Researcher: The target is a bacterial ATP-dependent DNA ligase: MRGDWWKWKLDPLAVDAVLVYAQSGSGRRASLFTDYTFAVWHDGALVPFCKAYSGLTDAELAEVDRFVRAHTLERFGPVRAVTPELVFEIGFEGIARSRRHKSGVAVRFPRILRWRRDKQPEGADHLSALEVLLGA

The starting nanobody, numbered sequentially along its chain, is: QVQLVQSGGGLVQAGGSLRLSCAASVRLLQLISMGWYRQAPGKQRELVADITDFIGINYADSGKGRFTISRDNAKNTVYLQMNRLKPEDTAVYYCHARLMRRGLEDAWGQGTQVTVSS

Modelled complex:
Amino acid sequence: MRGDWWKWKLDPLAVDAVLVYAQSGSGRRASLFTDYTFAVWHDGALVPFCKAYSGLTDAELAEVDRFVRAHTLERFGPVRAVTPELVFEIGFEGIARSRRHKSGVAVRFPRILRWRRDKQPEGADHLSALEVLLGA
Amino acid sequence: QVQLVQSGGGLVQAGGSLRLSCAASVRLLQLISMGWYRQAPGKQRELVADITDFIGINYADSGKGRFTISRDNAKNTVYLQMNRLKPEDTAVYYCHARLMRRGLEDAWGQGTQVTVSS
């Protein structure tokens, strides 16, 4: 009875991306850095393409928060740039070209699917992977 | 490496205006920030203005209300419009950019002299 819903999930939109910025959350999480910015590679530089703050457990959020506090490269107002070490699989429900974002794309409803502890940052995806998803 | 090529600058009387330009050798999307610093003789280099993704535009107090930073992504260029210039604005102005690779990396332009006569 849920075959159409299951069938829709066969082709998820996702990329592996590097955590590059963090900002403190809101509400009950206001004391933690939980608002994350993720980047993909382009010509040897990490290019931010989305923000996400859902998809990690409370234990994982605490662990990432400790990393952010210990590995801050610089503060830009309320935002911290962090050492680009942590890789996450980011899933989203849609992707479109956007002139409003420097990456040239906007993703719809991004979520953290999993922490890719098995990947070094060099193994994260490139901007071309997002462009392939646009063209599909 | 990222190359930053500056243009503009020169001599201007107090009250005048100048526009500085800085062209990057890469697309601006690769840069997390671009901005302008200045250094007067005998002083340390100081921030004038920058544009940082996710933060927006930041101005140092010395030029706030008189200076405007902007960018043109199609030309890979950042501008500093300086109005109502004062002799105290006399300095070498440096374009600066940051990008993320294995850590934060800086790139600097060659510098351009701005001289404001009284």
């Amino acid at each position: 009875m849920r075959g159409d819903w299951w069938k829709w999930k066969l082709d998820p939109l996702a990329v592996d991306a590097v955590l590059v910025y963090a900002q403190s959350g809101s509400g009950r999480r206001a004391s933690l850095f939980t608002d994350y910015t993720f980047a993909v590679w382009h010509d040897g530089a990490l290019v931010p393409f989305c923000k996400a703050y859902s998809g990690l457990t409370d234990a994982e959020l605490a662990e990432v928060d400790r990393f952010v506090r210990a590995h801050t490269l610089e503060r830009f107002g309320p935002v911290r740039a962090v050492t680009p070490e942590l890789v996450f699989e980011i899933g989203f429900e849609g992707i479109a070209r956007s002139r409003r974002h420097k990456s040239g794309v906007a993703v719809r409803f991004p979520r953290i699917l999993r922490w890719r502890r098995d990947k070094q940052p060099e193994g994260a995806d490139h901007l071309s992977a997002l462009e392939v998803l646009l063209g599909a | 490496q990222v190359q930053l090529v500056q243009s503009g600058g020169g001599l201007v009387q107090a009250g005048g205006s100048l526009r500085l330009s800085c062209a990057a050798s890469v697309r601006l999307l690769q840069l997390i920030s671009m901005g302008w610093y200045r250094q007067a003789p005998g002083k340390q280099r100081e921030l004038v203005a920058d544009i940082t993704d996710f933060i927006g535009i930041n101005y140092a107090d010395s030029g706030k209300g008189r200076f405007t930073i902007s960018r043109d992504n199609a030309k890979n260029t950042v501008y500093l419009q300086m109005n109502r210039l004062k002799p105290e604005d006399t300095a070498v102005y440096y374009c600066h950019a940051r990008l993320m690779r294995r850590g934060l990396e800086d790139a600097w332009g060659q510098g351009t002299q701005v001289t404001v006569s009284s």

Modeller: All the structures and binding effects discussed here are predicted by computation, not measured in a laboratory.

Researcher: What does L99P, in the binder's CDR3, do?

Modeller: It causes a large predicted loss. L99 only grazes the target's A45, yet with proline the binder has no reliable pose. Proline restricts the backbone and removes an amide hydrogen, so the likely cost is the shape of the loop more than that small contact. Leucine stays.

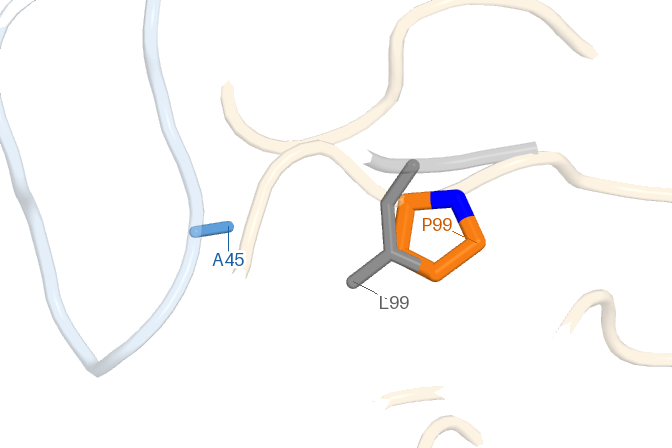
L99P laid onto the starting pose near target A45, with the old side chain gray, the new one orange and target residues blue. Each close-up shows one of several predicted models, with close polar atoms joined by dashes; a bond that most other predictions lack is treated as absent in the text.

Researcher: And M100W, next along the loop?

Modeller: That mutant scores far below the starting design. M100 nestles against the target's V20, L46, L73 and P84, and its backbone hydrogen-bonds to that of L46. The tryptophan mutant cannot be placed with confidence. Its rigid double ring is probably too bulky for a hydrophobic patch that accommodates slender, flexible methionine.

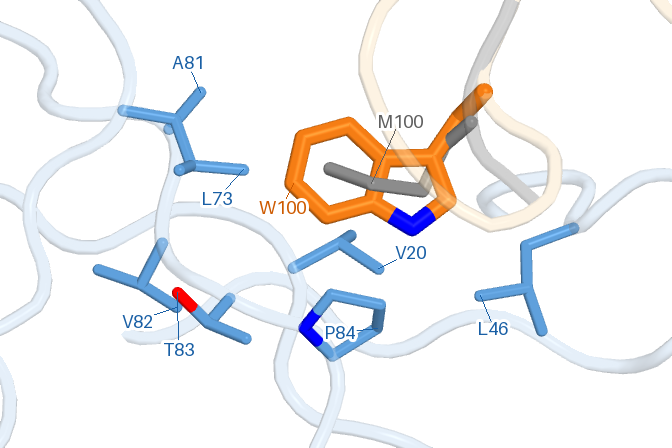
M100W with target V20, L46, L73, P84 and nearby residues.

Researcher: How does L31Q in CDR1 fare?

Modeller: Predicted binding is essentially unchanged, so leucine stays. L31 makes a backbone hydrogen bond to the target's K102, whereas glutamine only brushes that lysine. Packing also disappears between binder L29 and target V47, and between binder D53 and K102. The contacts do not explain why these losses cost so little.

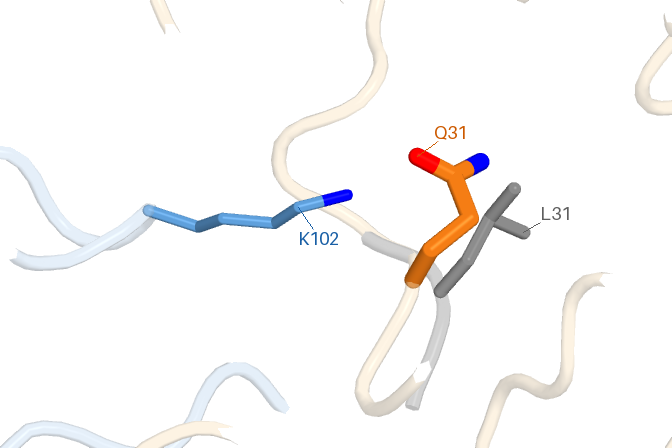
L31Q beside target K102.

Researcher: What about M100Q in CDR3?

Modeller: Predicted binding is reduced, and no dependable pose emerges. Glutamine is close to methionine in length and flexibility, but ends in a polar amide. The target's V20, L46, L73 and P84 have no side-chain partners for that group, which suggests that this position needs hydrophobic character as well as a suitable size.

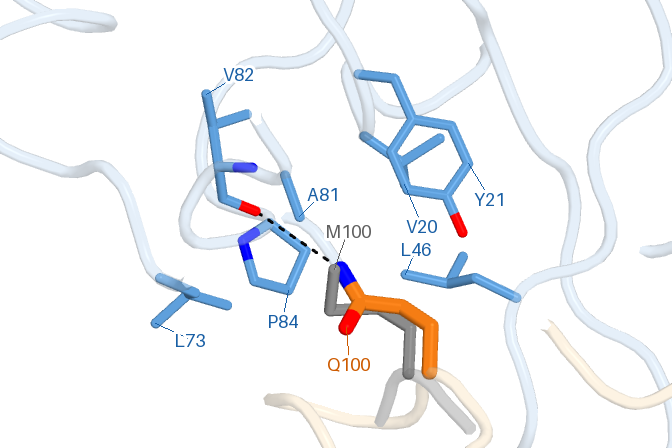
M100Q with target V20, L46, L73, P84 and their neighbours.

Researcher: What happens with L31I in CDR1?

Modeller: It scores about level with the starting design and is not kept. Isoleucine preserves the backbone hydrogen bond to target K102, although binder Q30 loses its hydrogen bond to the backbone of target H42. Moving the branch point in a side chain of the same size appears to matter little here.

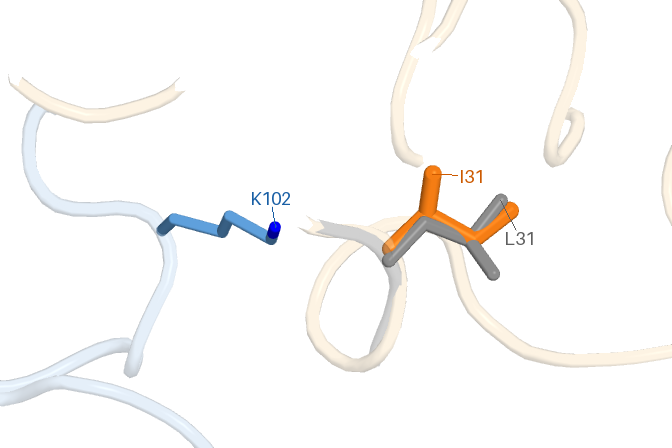
L31I beside target K102.

Researcher: And R101T in CDR3?

Modeller: That brings a predicted gain, making it the best design so far. Arginine lies against the target's G44 and A45, while threonine makes only light contact with those two and with W41, L46 and P84. The binder's neighbouring R102 now packs against target E122, in addition to their salt bridge. A compact residue at 101 may let the loop settle more comfortably.

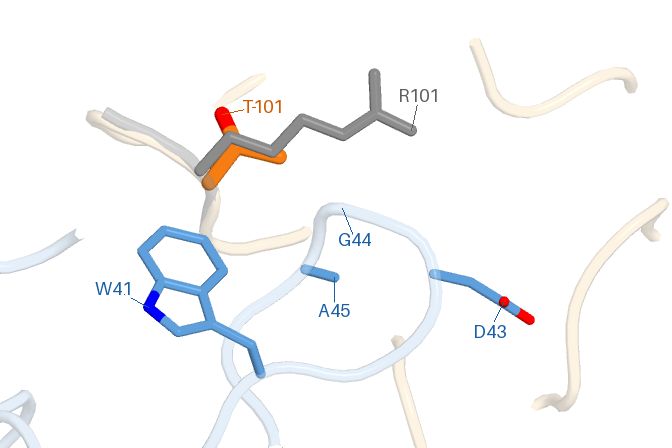
R101T with target W41, D43, G44 and A45.

Researcher: With R101T in place, what does I32L in CDR1 do?

Modeller: It scores below the best design so far. In that design, I32 rests against two target aromatics, Y21 and F76. Leucine keeps Y21 but trades F76 for P48. The two side chains are equal in size and both hydrophobic, so isoleucine's shape presumably fits better here, and it stays.

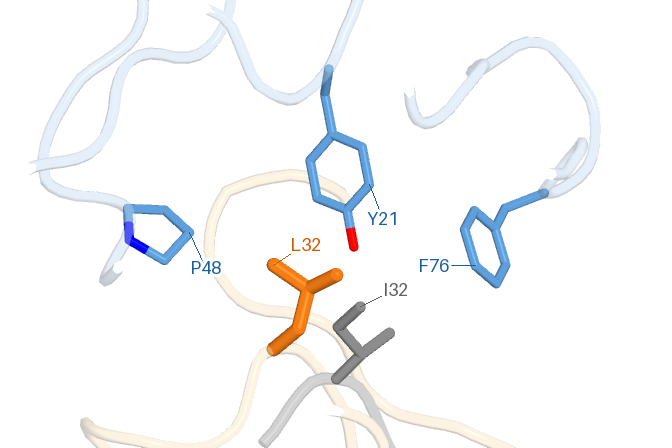
I32L among target Y21, P48 and F76.

Researcher: How about L31W, in the same loop?

Modeller: The result is a predicted loss. The backbone hydrogen bond to target K102 gives way to a glancing contact. Binder Q30 gains packing against target A45, but binder M100 loses it with target L73. Glutamine at 31 also gives up that hydrogen bond with no clear penalty, so a likelier cause is tryptophan's bulk shifting the wider interface.

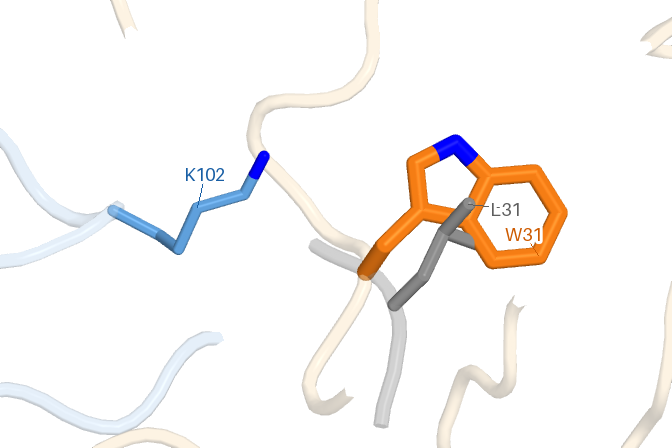
L31W beside target K102.

Researcher: What does M100V do in CDR3?

Modeller: It reduces predicted binding. Valine retains the backbone hydrogen bond with target L46 and still packs against L46 and P84, but no longer against V20 or L73. It seems too short to span the patch. Taken with tryptophan and glutamine, this suggests that methionine supplies a useful combination of reach, slimness and nonpolar character.

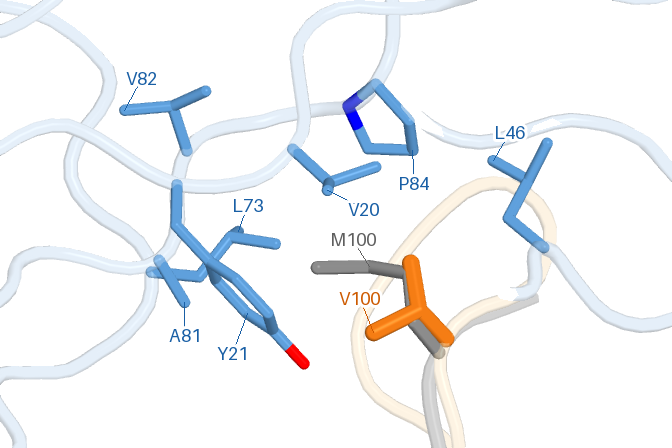
M100V with target V20, L46, L73, P84 and surrounding residues.

Researcher: And L29K in CDR1?

Modeller: There is no appreciable predicted change, and leucine is retained. L29 packs against target K102; lysine does too, and adds a backbone hydrogen bond to it. Bringing two positive side chains together might offset that bond, though the contacts alone do not settle this.

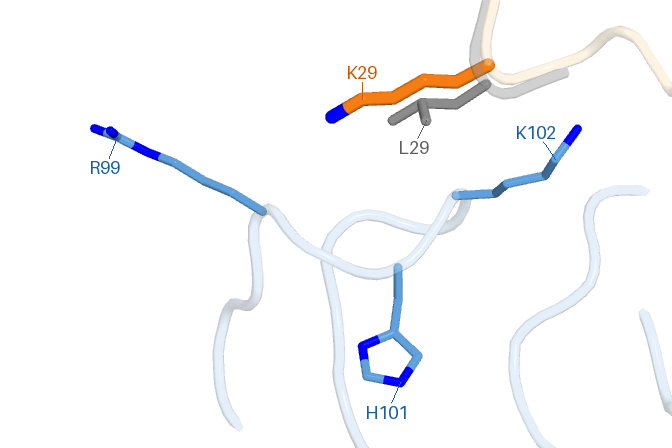
L29K near target R99, H101 and K102.

Researcher: How does T101L in CDR3 compare?

Modeller: This mutant scores below the best design so far, so threonine stays. Leucine packs against target A45 in place of threonine's scattered light contacts. Both arginine and leucine make firmer contact here and fare worse than threonine, which points to a preference for something small, or perhaps for threonine's particular branching or hydroxyl.

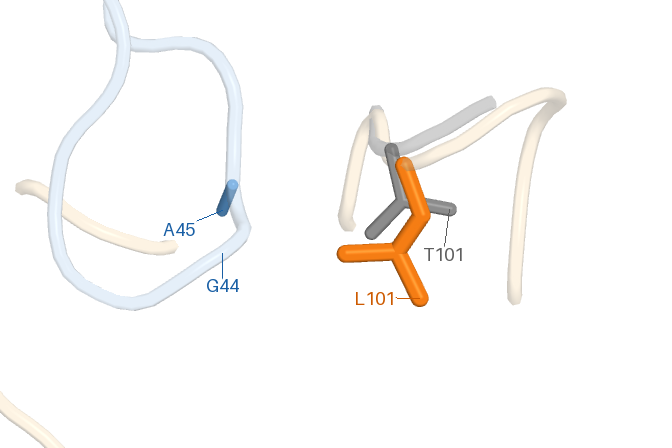
T101L beside target G44 and A45.

Researcher: What about T52N in CDR2?

Modeller: Predicted binding is improved, and T52N joins R101T in the best design so far. Threonine packs against target F76, while asparagine only skims it in this mutant, so the contacts do not account for the gain. Asparagine may suit the local loop conformation, but that is conjecture.

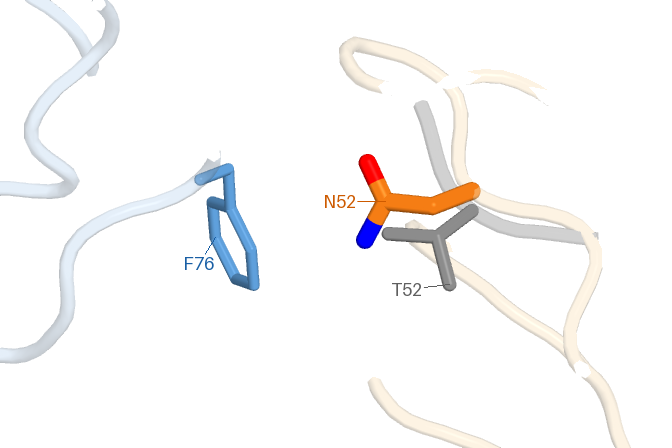
T52N beside target F76.

Researcher: On that background, what does R102M in CDR3 do?

Modeller: It leaves predicted binding about the same. Arginine packs against target E122 and forms a salt bridge with it. Methionine gives up the charge pairing but lies against the target's W41, P121 and E122. The broader packing plausibly compensates, but with no net gain, arginine stays.

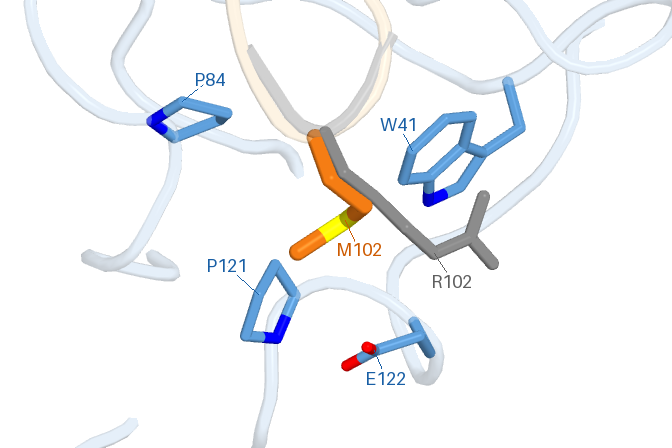
R102M with target W41, P84, P121 and E122.

Researcher: And G103Y, next to it?

Modeller: The mutant scores on a par with the best design so far and is not carried forward. Tyrosine, like glycine, makes only marginal contact with target L73 and P84, although binder R102 picks up packing against target P121. There appears to be room for the ring, but little for it to grip.

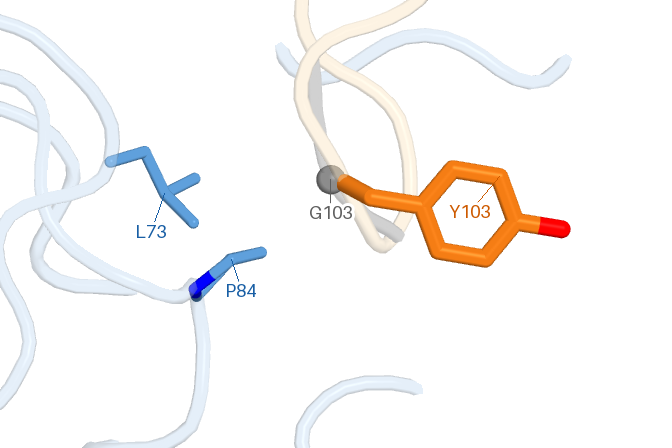
G103Y near target L73 and P84.

Researcher: What happens with F54L in CDR2?

Modeller: It gives a predicted gain and is kept. Leucine contacts the same target residues as phenylalanine: Y21, F76 and V79. Elsewhere, binder L29 gains packing against target V47 and binder Q30 against target A45, while binder I32 loses it with F76. The smaller hydrophobic side chain may cover the same patch while letting CDR1 sit differently.

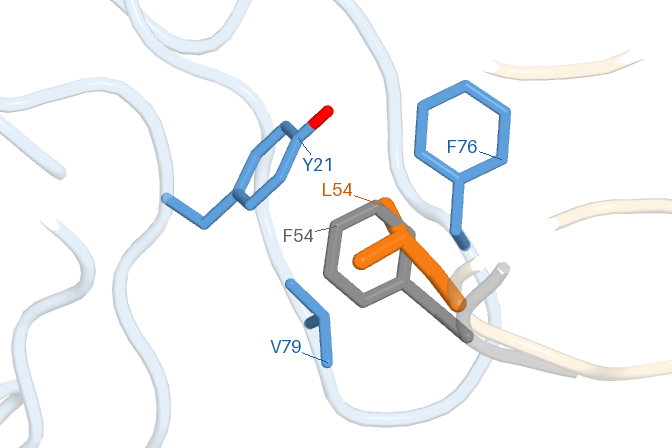
F54L among target Y21, F76 and V79.

Researcher: Which design is best overall?

Modeller: The one carrying T52N, F54L and R101T. It scores far above the starting design, and its interface is predicted with moderate confidence. Its sequence is: QVQLVQSGGGLVQAGGSLRLSCAASVRLLQLISMGWYRQAPGKQRELVADINDLIGINYADSGKGRFTISRDNAKNTVYLQMNRLKPEDTAVYYCHARLMTRGLEDAWGQGTQVTVSS

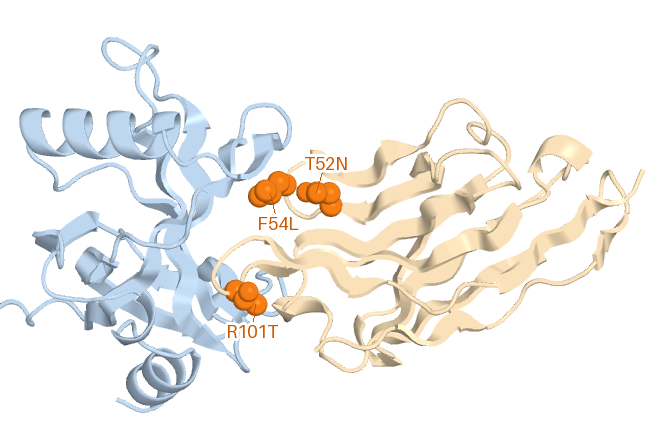
The whole final complex, with the target pale blue, the binder pale orange and the side chains changed by T52N, F54L and R101T as orange spheres.

Researcher: So what does this target want from a binder?

Modeller: In CDR3, the predictions favor a long, flexible, nonpolar side chain at 100. Methionine spans the target's V20, L46, L73 and P84 while pairing its backbone with L46. Around it, binder R98 and R102 form salt bridges with target E74 and E122 respectively, though methionine does about as well at 102, and binder L104 adds packing against L73. Compact threonine is preferred at 101.

In CDR2, they favor leucine over phenylalanine at 54, against the target's Y21, F76 and V79, and asparagine over threonine at 52. Binder N52 and I55 both pack against F76 in the final model. The target's K102 is held by the binder's acidic D53, the side chain of L29 and the backbone of L31, while binder Q30 rests against target H42 and A45.

The predictions disfavor proline at binder position 99; bulky, polar or short replacements at 100; the larger arginine or leucine at 101; tryptophan at 31; and leucine at 32. On this surface they favor side chains that fit, and added bulk or firmer contact does not by itself bring a predicted gain.